An antibody binding this site had to accommodate two kinds of chemistry at once: aromatic and methionine side chains, which favor nonpolar neighbors, and acidic side chains, which need polar partners when taken out of water. The site lay largely on the strands and adjoining loops of 3-demethylubiquinone-9 3-methyltransferase from Lactococcus, and the binder was an antibody Fv. All structures and effects described here came from computation, and none was measured by experiment.

Target sequence: MSILLDLNSEDKEAMAEAQEFWNHLSDSGKVTINMPFEEQFWGGAMGDFTDKYGVRWMLHAQPYSKLGEM

Starting Fv: VH: EVQLQQSGAELVKPGASVKLSCTASGFTSTSGSTHWVKQRPEQGLEWIGRISLSSGDTKYDPKFQGKATITADTSSNSAYLQLSSLTSEDTAVYYCSRPGGETGRDYWGQGTLVTVSA VL: DIQMTQSPSSLSASLGGKVTITCKASQDIMGFLAWYQHKPGKGPRLLIHYGSRLQPGIPSRFSGSGSGRDYSFSISNLEPEDIATYYCLQYWNGLTFGGGTKLEIK

Computed backbone of the complex, before any changes:
């Protein structure tokens, strides 16, 4: 089972809250970090972890103002 | 100027090892991962693995477990790909890539040709 | 592991024409699919990510669509500069390139 959390990277407050949430999870030792939340090779930001129930969570961030451009 | 500069071409014998380098310059961020990608002649691209620049964590495609080792040296802004027990199947161009930070673009090195020949 | 099946392996098309390339994933990849252009002697160039989102500076004659396991990439109004090999890449779990499609223009 996988859960996707999608964020607007242009929303600085949301990004800061997401990073703080991520840091607390990482420091807790209660989850398995599969990929740290960081800039990705394709230009966005993404990270994922597996919780103690085996559920995979993915945090994905991208600039919403650029959706549909071009 | 932002760029990834890769080490020069290698001609090596079967059974040997080789270590390729990828040096970043002009990047303003230390976040993200450096990825390595293989392209055999007349074949497609294959993702080998990555190393996180902030944590040092690595991840590999299962096909390259035991073949490839990815390391980094933050003091020189460099990442490395070591290939062990070389065979003709390892003859390829190897690319490094990482996110561009400020521009939101990915950046790719120029590629390094490795030729494995008896 | 997620496998990507890209079709066709090669294409030949006329200037001004349109081509379509497909990729099928072995499992649902939730839209996390990119399209790359690769020309000899250069690094790959990212065209599209997240199924349909054009990268800055990429002409709108490039397009992508799809969901789940099934994705398509099209180039319309073909130009000589479009001669290249094109790859899909899934990035939902690990990274897996498709087998590539070599495009020739006659």
């Amino acid at each position: 089972m996988s859960i996707l959390l999608d964020l607007n990277s242009e929303d600085k407050e949301a990004m800061a809250e997401a990073q703080e949430f991520w840091n607390h999870l990482s420091d807790s030792g209660k989850v398995t970090i599969n990929m740290p939340f960081e800039e990705q090779f394709w230009g966005g930001a993404m990270g994922d972890f597996t919780d103690k129930y085996g559920v995979r969570w993915m945090l994905h961030a991208q600039p919403y103002s650029k959706l549909g451009e071009m | 100027e932002v760029q990834l500069q890769q080490s020069g071409a290698e001609l090596v014998k079967p059974g040997a090892s080789v270590k390729l380098s990828c040096t970043a310059s002009g990047f303003t961020s230390t976040s993200g991962s450096t990825h390595w990608v293989k392209q055999r002649p007349e074949q497609g691209l294959e993702w080998i693995g990555r190393i996180s620049l902030s944590s040092g964590d690595t991840k590999y495609d299962p096909k390259f477990q035991g073949k490839a080792t990815i390391t980094a040296d933050t003091s020189s802004n460099s990442a490395y790909l070591q290939l062990s027990s070389l065979t003709s199947e390892d003859t390829a161009v190897y690319y490094c890539s990482r996110p561009g930070g400020e521009t939101g673009r990915d950046y790719w090195g120029q590629g390094t040709l490795v030729t494995v020949s008896a | 592991d997620i496998q990507m099946t890209q079709s066709p392996s090669s294409l030949s098309a006329s200037l001004g024409g349109k081509v379509t390339i497909t990729c099928k994933a072995s499992q649902d990849i939730m839209g996390f699919l990119a399209w790359y252009q690769h020309k000899p002697g250069k690094g790959p160039r990212l065209l599209i990510h997240y199924g349909s989102r054009l990268q800055p500076g990429i002409p709108s004659r490039f397009s992508g669509s799809g969901s789940g396991r099934d994705y398509s990439f099209s180039i319309s109004n073909l130009e000589p500069e479009d001669i290249a090999t094109y790859y899909c890449l899934q990035y939902w779990n690990g990274l897996t390139f498709g087998g590539g499609t070599k495009l020739e223009i006659k």

Antibody residues are marked HC (heavy chain) or LC (light chain) and numbered sequentially along each chain; unmarked residues belong to the target. Each variant was made from, and compared with, the best design then available, called the parent sequence.

In the starting model, HC S33 and HC S52 hydrogen-bonded to E38, while HC P99 rested against E39 and Q40. HC D106, LC Y36 and LC L89 surrounded F41, and LC L46, LC H49 and LC Y91 met W42. LC F32 and LC W92 covered the strand surface around M58.

In silico, the affinity of the LC F32L variant improved greatly over the starting design. The phenylalanine in CDR-L1 had touched L4, M46, M58 and H60, whereas leucine lay against M35 and M46. LC Y50 picked up L4, and LC R53 lost its packing against Q62. A smaller side chain that was still hydrophobic probably let the light chain settle more comfortably on the strands. This variant became the parent sequence.

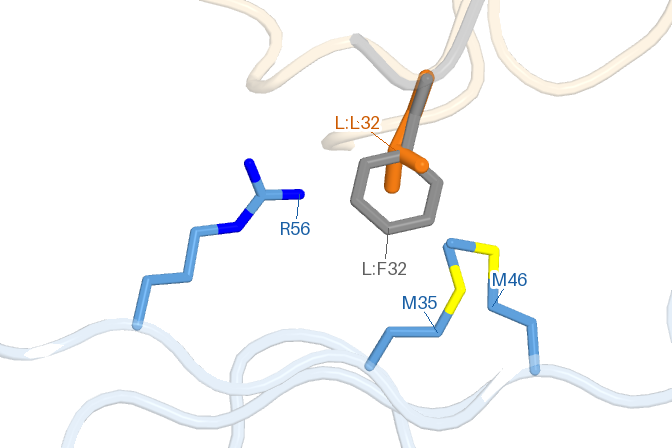
LC F32L is shown near M35, M46 and R56, with the old side chain gray, the new one orange and target residues blue. Dashes in these pictures mark polar contacts in a single prediction; the description keeps to bonds found in a majority of the models.

HC G101K, in CDR-H3, left the predicted hold on the target looser. The glycine backbone had hydrogen-bonded to E39, but lysine found no lasting partner. Losing that bond may have outweighed a new contact between LC R53 and L67, and the change was dropped.

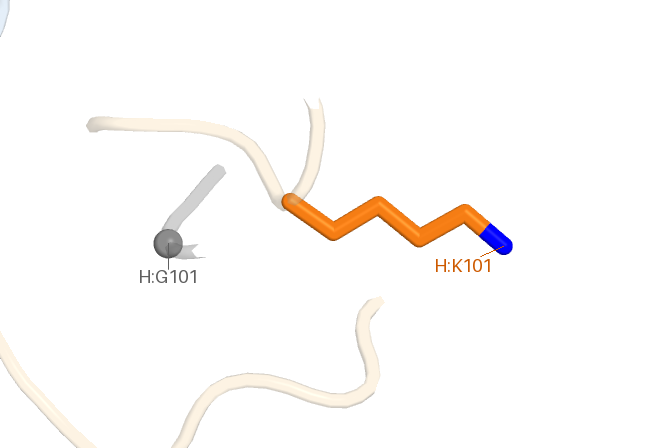
HC G101K is shown with no target residue near enough to be drawn.

Under LC R53K, LC Q55K and LC W92F, predicted affinity went up. In CDR-L2, LC R53 had formed a salt bridge with D6 and a hydrogen bond to H60; lysine bonded instead to the backbone of P63 and Y64. LC K55 preserved the glutamine's bond to the W42 backbone. In CDR-L3, LC W92 had lain against N34 in the parent, while phenylalanine met S2 and M58 and made a backbone hydrogen bond to R56. Lysine suits exposed backbone carbonyls, although credit could not be divided among the changes. All three were carried forward.

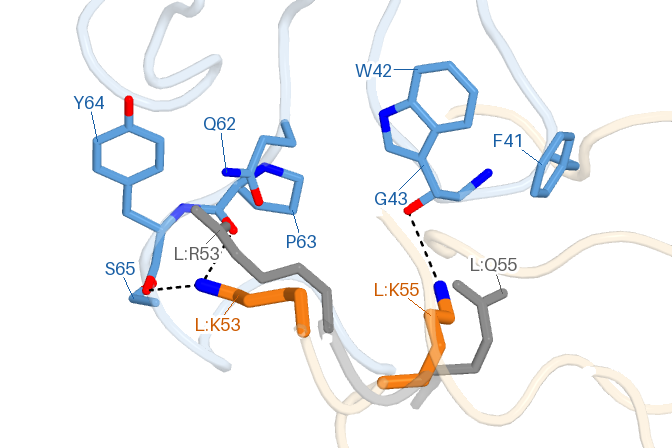
LC R53K and LC Q55K are shown with F41 to G43 and Q62 to S65.

With HC S33R, LC Y50W and LC K53F, computed affinity declined sharply, and the variant could not be placed reliably on the target. HC S33 had bonded to E38, LC Y50 had spanned L4, D6, H60 and Q62, and LC K53 had bonded to the target backbone. Crowding by the larger side chains was plausible but unconfirmed. The parent was kept.

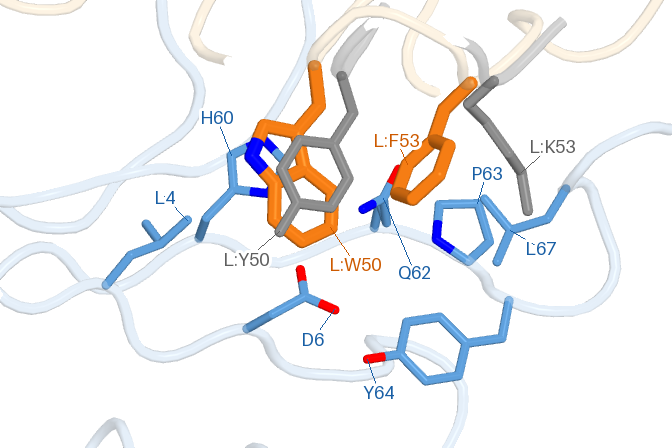
LC Y50W and LC K53F are shown with L4, D6, H60, Q62, P63, Y64 and L67.

HC S31H, LC K53I and LC P56Y left the modelled hold much looser. In CDR-H1, histidine traded the serine's bond to the E39 backbone for bonding and packing with E39. LC Y56 reached K66, where proline had only grazed E69, and LC I53 met L67. Isoleucine could not replace the lysine's hydrogen bonds to P63 and Y64, however, and LC L89 lost F41. These losses may have dominated, and the set was discarded.

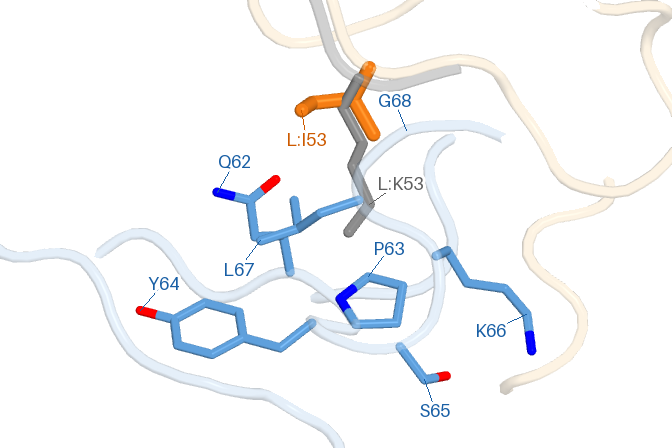
LC K53I is shown beside target residues Q62 to G68.

Under HC G101K, now made in the newer parent, predicted affinity held about steady. The backbone bond to E39 again disappeared, but this time lysine lay against that glutamate, perhaps compensating for the loss. The parent was unchanged.

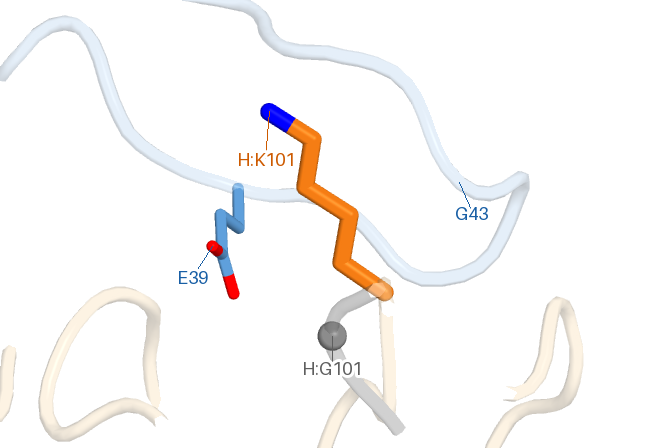
HC G101K is shown with E39 and G43.

In silico, the variant carrying HC S31H, HC S54N and HC D106S fell far below the parent in affinity and was set aside. HC S31 had bonded to the E39 backbone, HC S54 in CDR-H2 had brushed E38, and HC D106 had adjoined F41. No dependable arrangement of the complex emerged, so the cause remained unclear.

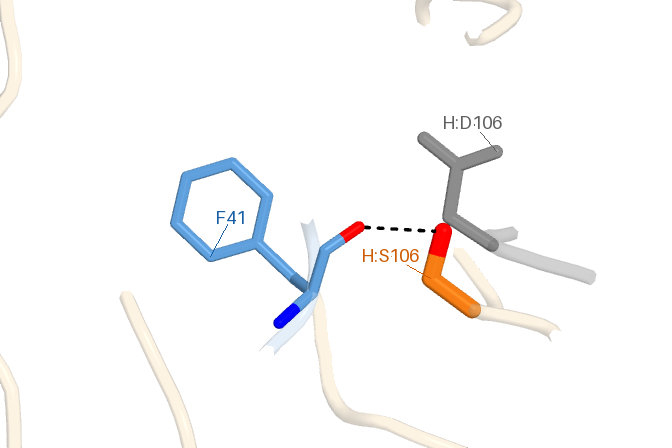
HC D106S is shown with F41.

HC D106E alone loosened the predicted hold considerably. Like aspartate, glutamate lay against F41, and HC H35, HC S97 and HC W108 joined it there. Meanwhile LC A34 lost F41, and HC S29 and HC S31 lost their hydrogen bonds to E39. In this parent, the extra methylene group seemed to rearrange the pocket at the expense of CDR-H1 bonding. The change was not kept.

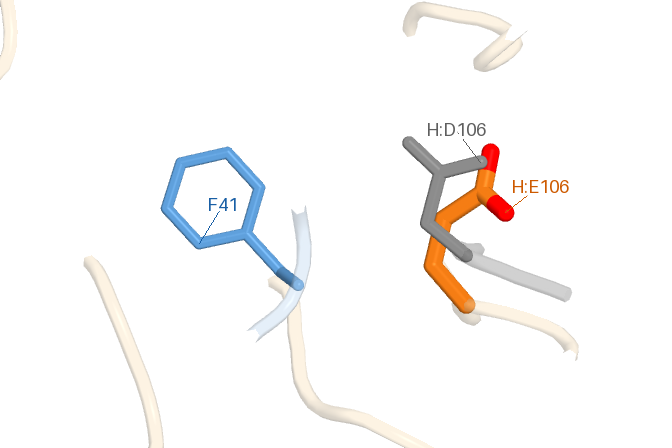
HC D106E is shown with F41.

Under LC L54H and LC L95E, computed affinity rose. Neither leucine had made a persistent contact. Histidine, in CDR-L2, now lay against E69, a suitable partner for its polar ring, while glutamate, in CDR-L3, only skimmed F41. LC M30 gained S2, although LC K55 lost its bond to the W42 backbone. Either change could have supplied the benefit, and both entered the parent sequence.

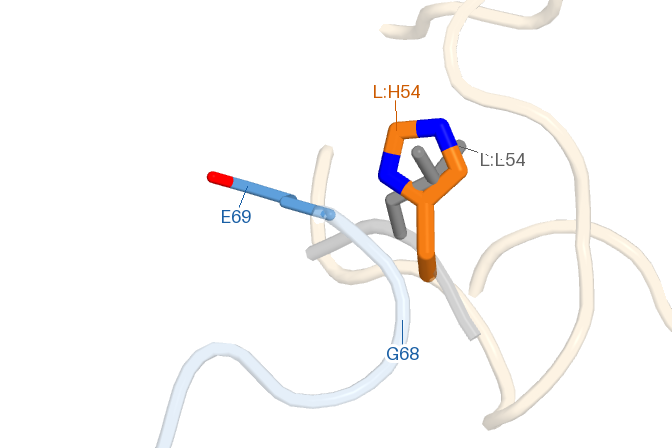
LC L54H is shown with G68 and E69.

The predicted affinity of the variant with HC S31T, LC Y91A and LC F92Y declined steeply, and its position on the target was uncertain. LC Y91 had bridged F41, W42 and M46, which alanine would be too short to do. That was a likely cause, but the other changes also altered contacting residues, HC S31 at E39 and LC F92 at S2, R56 and M58. None was retained.

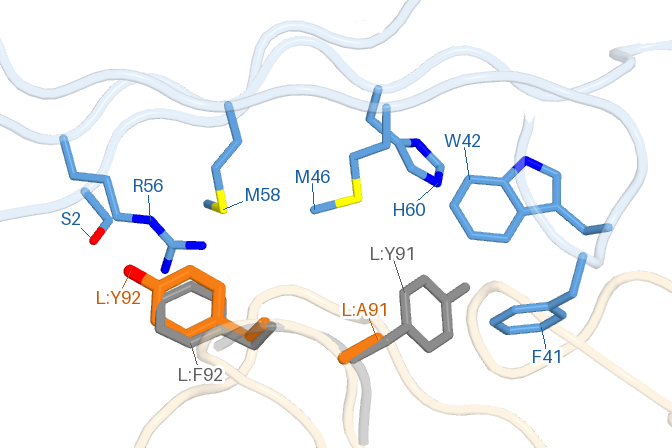
LC F92Y and LC Y91A are overlaid on the earlier pose with S2, F41, W42, M46, R56, M58 and H60.

HC G100N, HC G101K and HC D106E together left the modelled hold tighter. Both glycines had only grazed E39. HC N100 made no stable contact, HC K101 lay against E39, and HC E106 stayed beside F41. CDR-H1 also reorganized: HC S31 packed against E38 and bonded to E39 in place of its backbone, and the HC G32 backbone bonded to E38, while HC S29 and HC S33 lost their bonds. Two of these changes had brought no gain singly in earlier parents, so their value apparently depended on the surrounding sequence. All three were adopted.

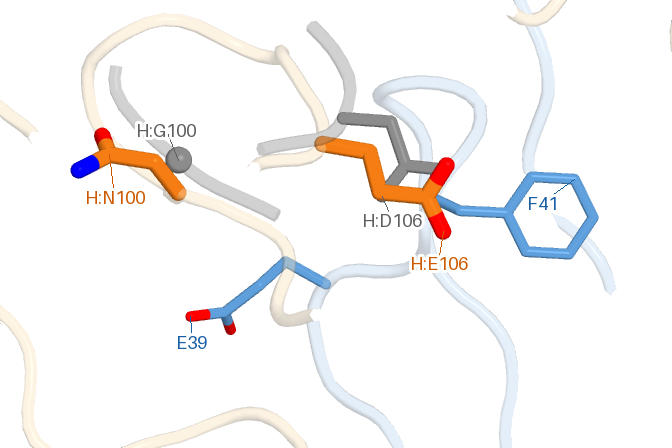
HC D106E and HC G100N are shown with E39 and F41.

Under HC S29D, HC T103S and LC E95K, predicted affinity went down. HC S29 had been at the edge of E39, and aspartate placed a like charge beside it. HC position 103 made no lasting contact with either side chain, while LC K95 engaged F41 more closely than glutamate had. HC S31, HC G32 and HC S54 lost contacts with E38, although HC S33 and HC S52 gained bonds to it. Repulsion was a reasonable explanation, and the parent stood.

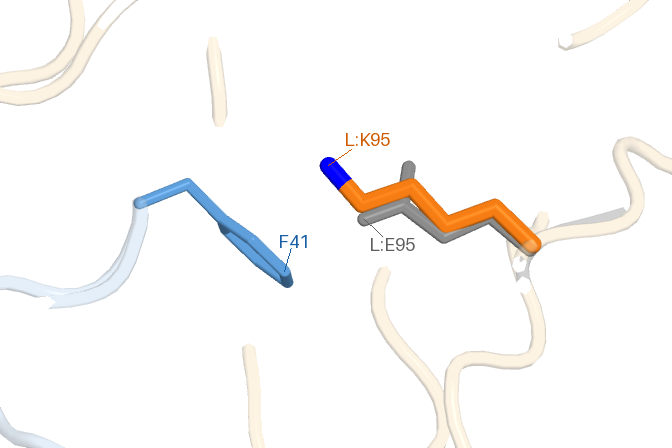
LC E95K is shown with F41.

In silico, affinity with HC S31N, HC R50L and HC S52F was far below that of the parent. HC N31 lost the serine's contacts with E38 and E39, and in CDR-H2, HC L50 lost the arginine's bond to the N34 backbone, which HC K59 took over. HC F52 lay against M35 and P36, where serine had scarcely reached P36 and E38. The added nonpolar contact apparently did not repay the losses, and the variant was rejected.

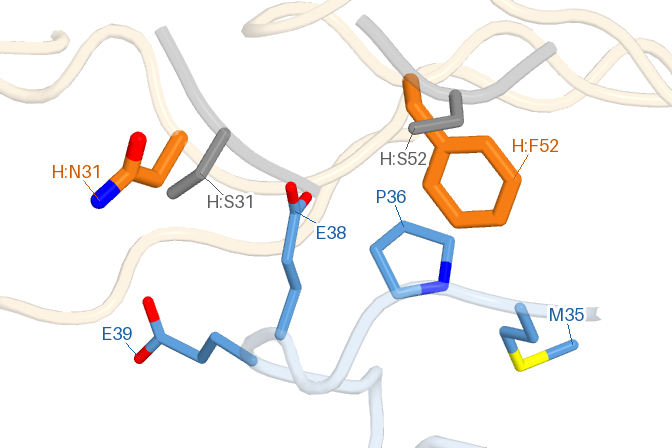
HC S52F and HC S31N are shown with M35, P36, E38 and E39.

HC S29I, LC Y50R and LC N93I left the predicted hold far looser, with no trustworthy model of the complex. HC S29 and LC N93 had been marginal contacts, at E39 and R56 respectively. Suspicion therefore fell on removing the LC Y50 ring from L4, D6, H60 and Q62, although that change was not isolated. The parent remained.

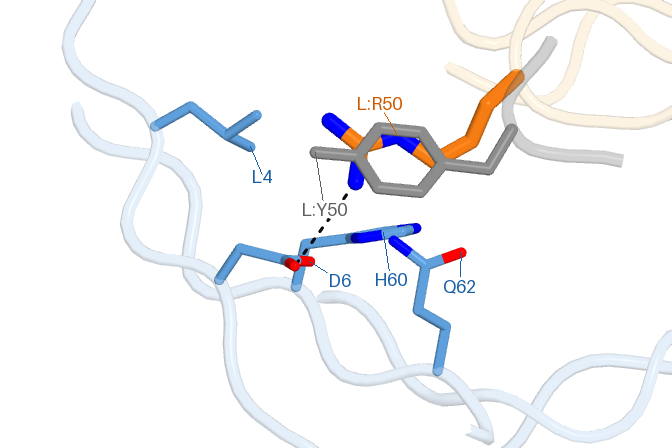
LC Y50R is shown with L4, D6, H60 and Q62.

Under HC G104P, LC K55I and LC L89I, computed affinity dropped markedly. Proline lost the glycine's faint contact with W42 and G43. LC I55 still touched W42 but lacked the backbone bond that lysine had regained in this parent. LC I89 no longer met F41, suggesting that the position of the side-chain branch mattered in this pocket. CDR-H1 contacts with E38 and E39 were also reshuffled, and the changes were abandoned.

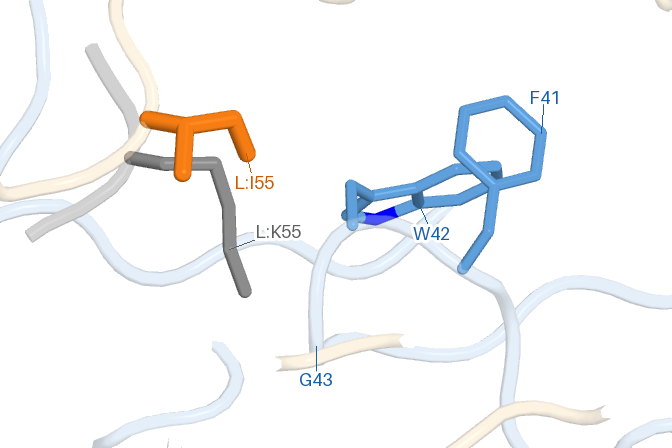
LC K55I is shown with F41, W42 and G43.

For HC S31R, HC S55A and LC E95N, predicted affinity declined greatly. Arginine kept the serine's packing against E38, formed a salt bridge with E39 and bonded to the F37 backbone, while HC S33 gained bonds along E38 to Q40. The other two positions stayed peripheral, near P36 and F41 respectively. However, LC A34 and LC L46 lost F41, and LC H49 lost W42. Polar gains seemed to come at the cost of aromatic packing, so the parent was retained.

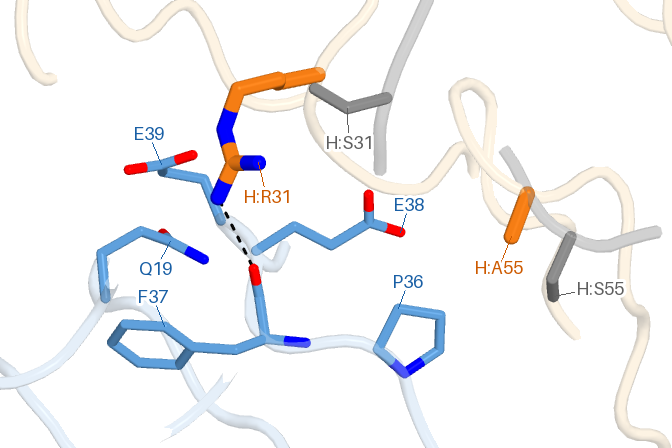
HC S31R and HC S55A are shown with Q19 and P36 to E39.

LC L32V and LC H49T loosened the modelled hold substantially. Leucine had rested on H60 in this parent, whereas valine only brushed L4, M46 and M58. In the framework, threonine kept the histidine's contact with W42 but lost P63. The antibody shifted, bringing LC P56 against K66 and breaking HC S31 and HC G32 contacts with E38. The shorter side chains may have underfilled the interface, and neither was kept.

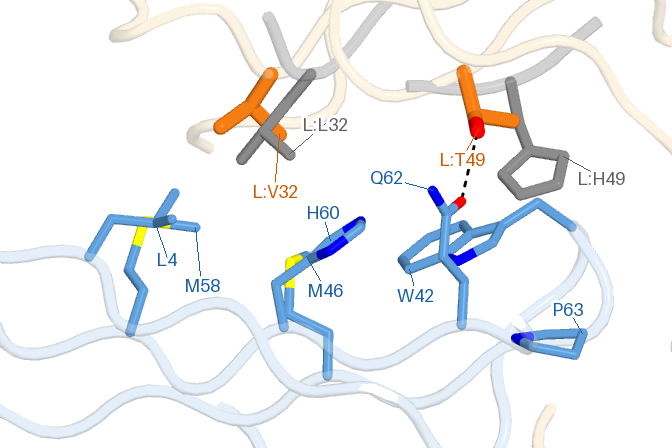
LC L32V and LC H49T are shown with L4, W42, M46, M58, H60, Q62 and P63.

Under HC S52R, HC P99Y and LC Y50H, predicted affinity fell a long way. HC R52 pressed against P36 and E38, which serine had just skirted, and HC Y99 extended the proline's contacts from E39 and Q40 to F41 and G43. LC H50 touched H60 and bonded to Q62 but lost L4 and D6. HC S31 and HC G32 also lost their grip on the glutamates, possibly displaced by the added bulk. The parent was again kept.

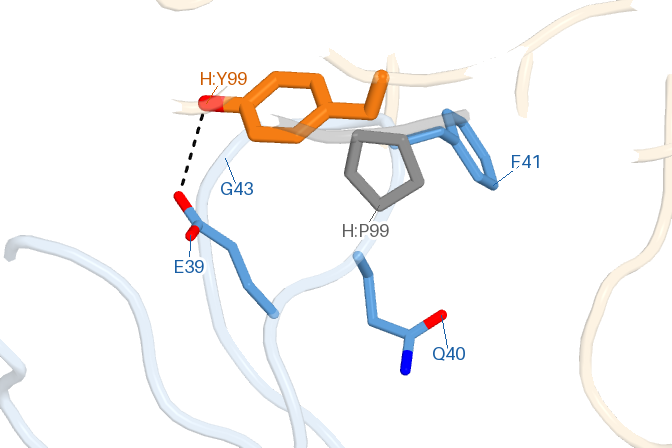
HC P99Y is shown with E39, Q40, F41 and G43.

The best design overall carried LC F32L, R53K, L54H, Q55K, W92F and L95E, with HC G100N, G101K and D106E. Its predicted affinity was far above that of the starting Fv, and its interface was modelled with confidence.

Final Fv: VH: EVQLQQSGAELVKPGASVKLSCTASGFTSTSGSTHWVKQRPEQGLEWIGRISLSSGDTKYDPKFQGKATITADTSSNSAYLQLSSLTSEDTAVYYCSRPNKETGREYWGQGTLVTVSA VL: DIQMTQSPSSLSASLGGKVTITCKASQDIMGLLAWYQHKPGKGPRLLIHYGSKHKPGIPSRFSGSGSGRDYSFSISNLEPEDIATYYCLQYFNGETFGGGTKLEIK

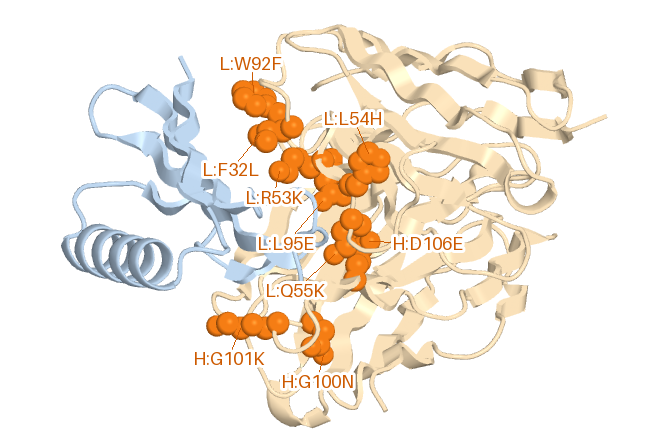
The final complex is shown with the target pale blue, the binder pale orange and side chains that differ from the start as orange spheres.

The predictions favored close enclosure of F41 and W42 by largely nonpolar and aromatic side chains, including LC A34, Y36, L46, H49, L89 and Y91. On the strand surface, they favored leucine over phenylalanine at LC 32, with tyrosine at LC 50 and phenylalanine at LC 92. Exposed target backbone suited hydrogen-bond donors, namely HC R50, LC K53 and LC K55. E38 and E39 suited small polar partners, HC S31, the HC G32 backbone and HC S54, with HC K101 alongside E39 and HC E106 beside F41 favored only in combination with other changes.

Most other preferences likewise came from grouped changes and were correspondingly tentative. The models argued against an acidic side chain near E39, larger residues at HC 31 or HC 52, nonpolar replacements for the CDR-L2 lysines, and the loss of the LC Y50 or LC Y91 rings. Even a new salt bridge was not favored when packing around F41 and W42 was lost with it.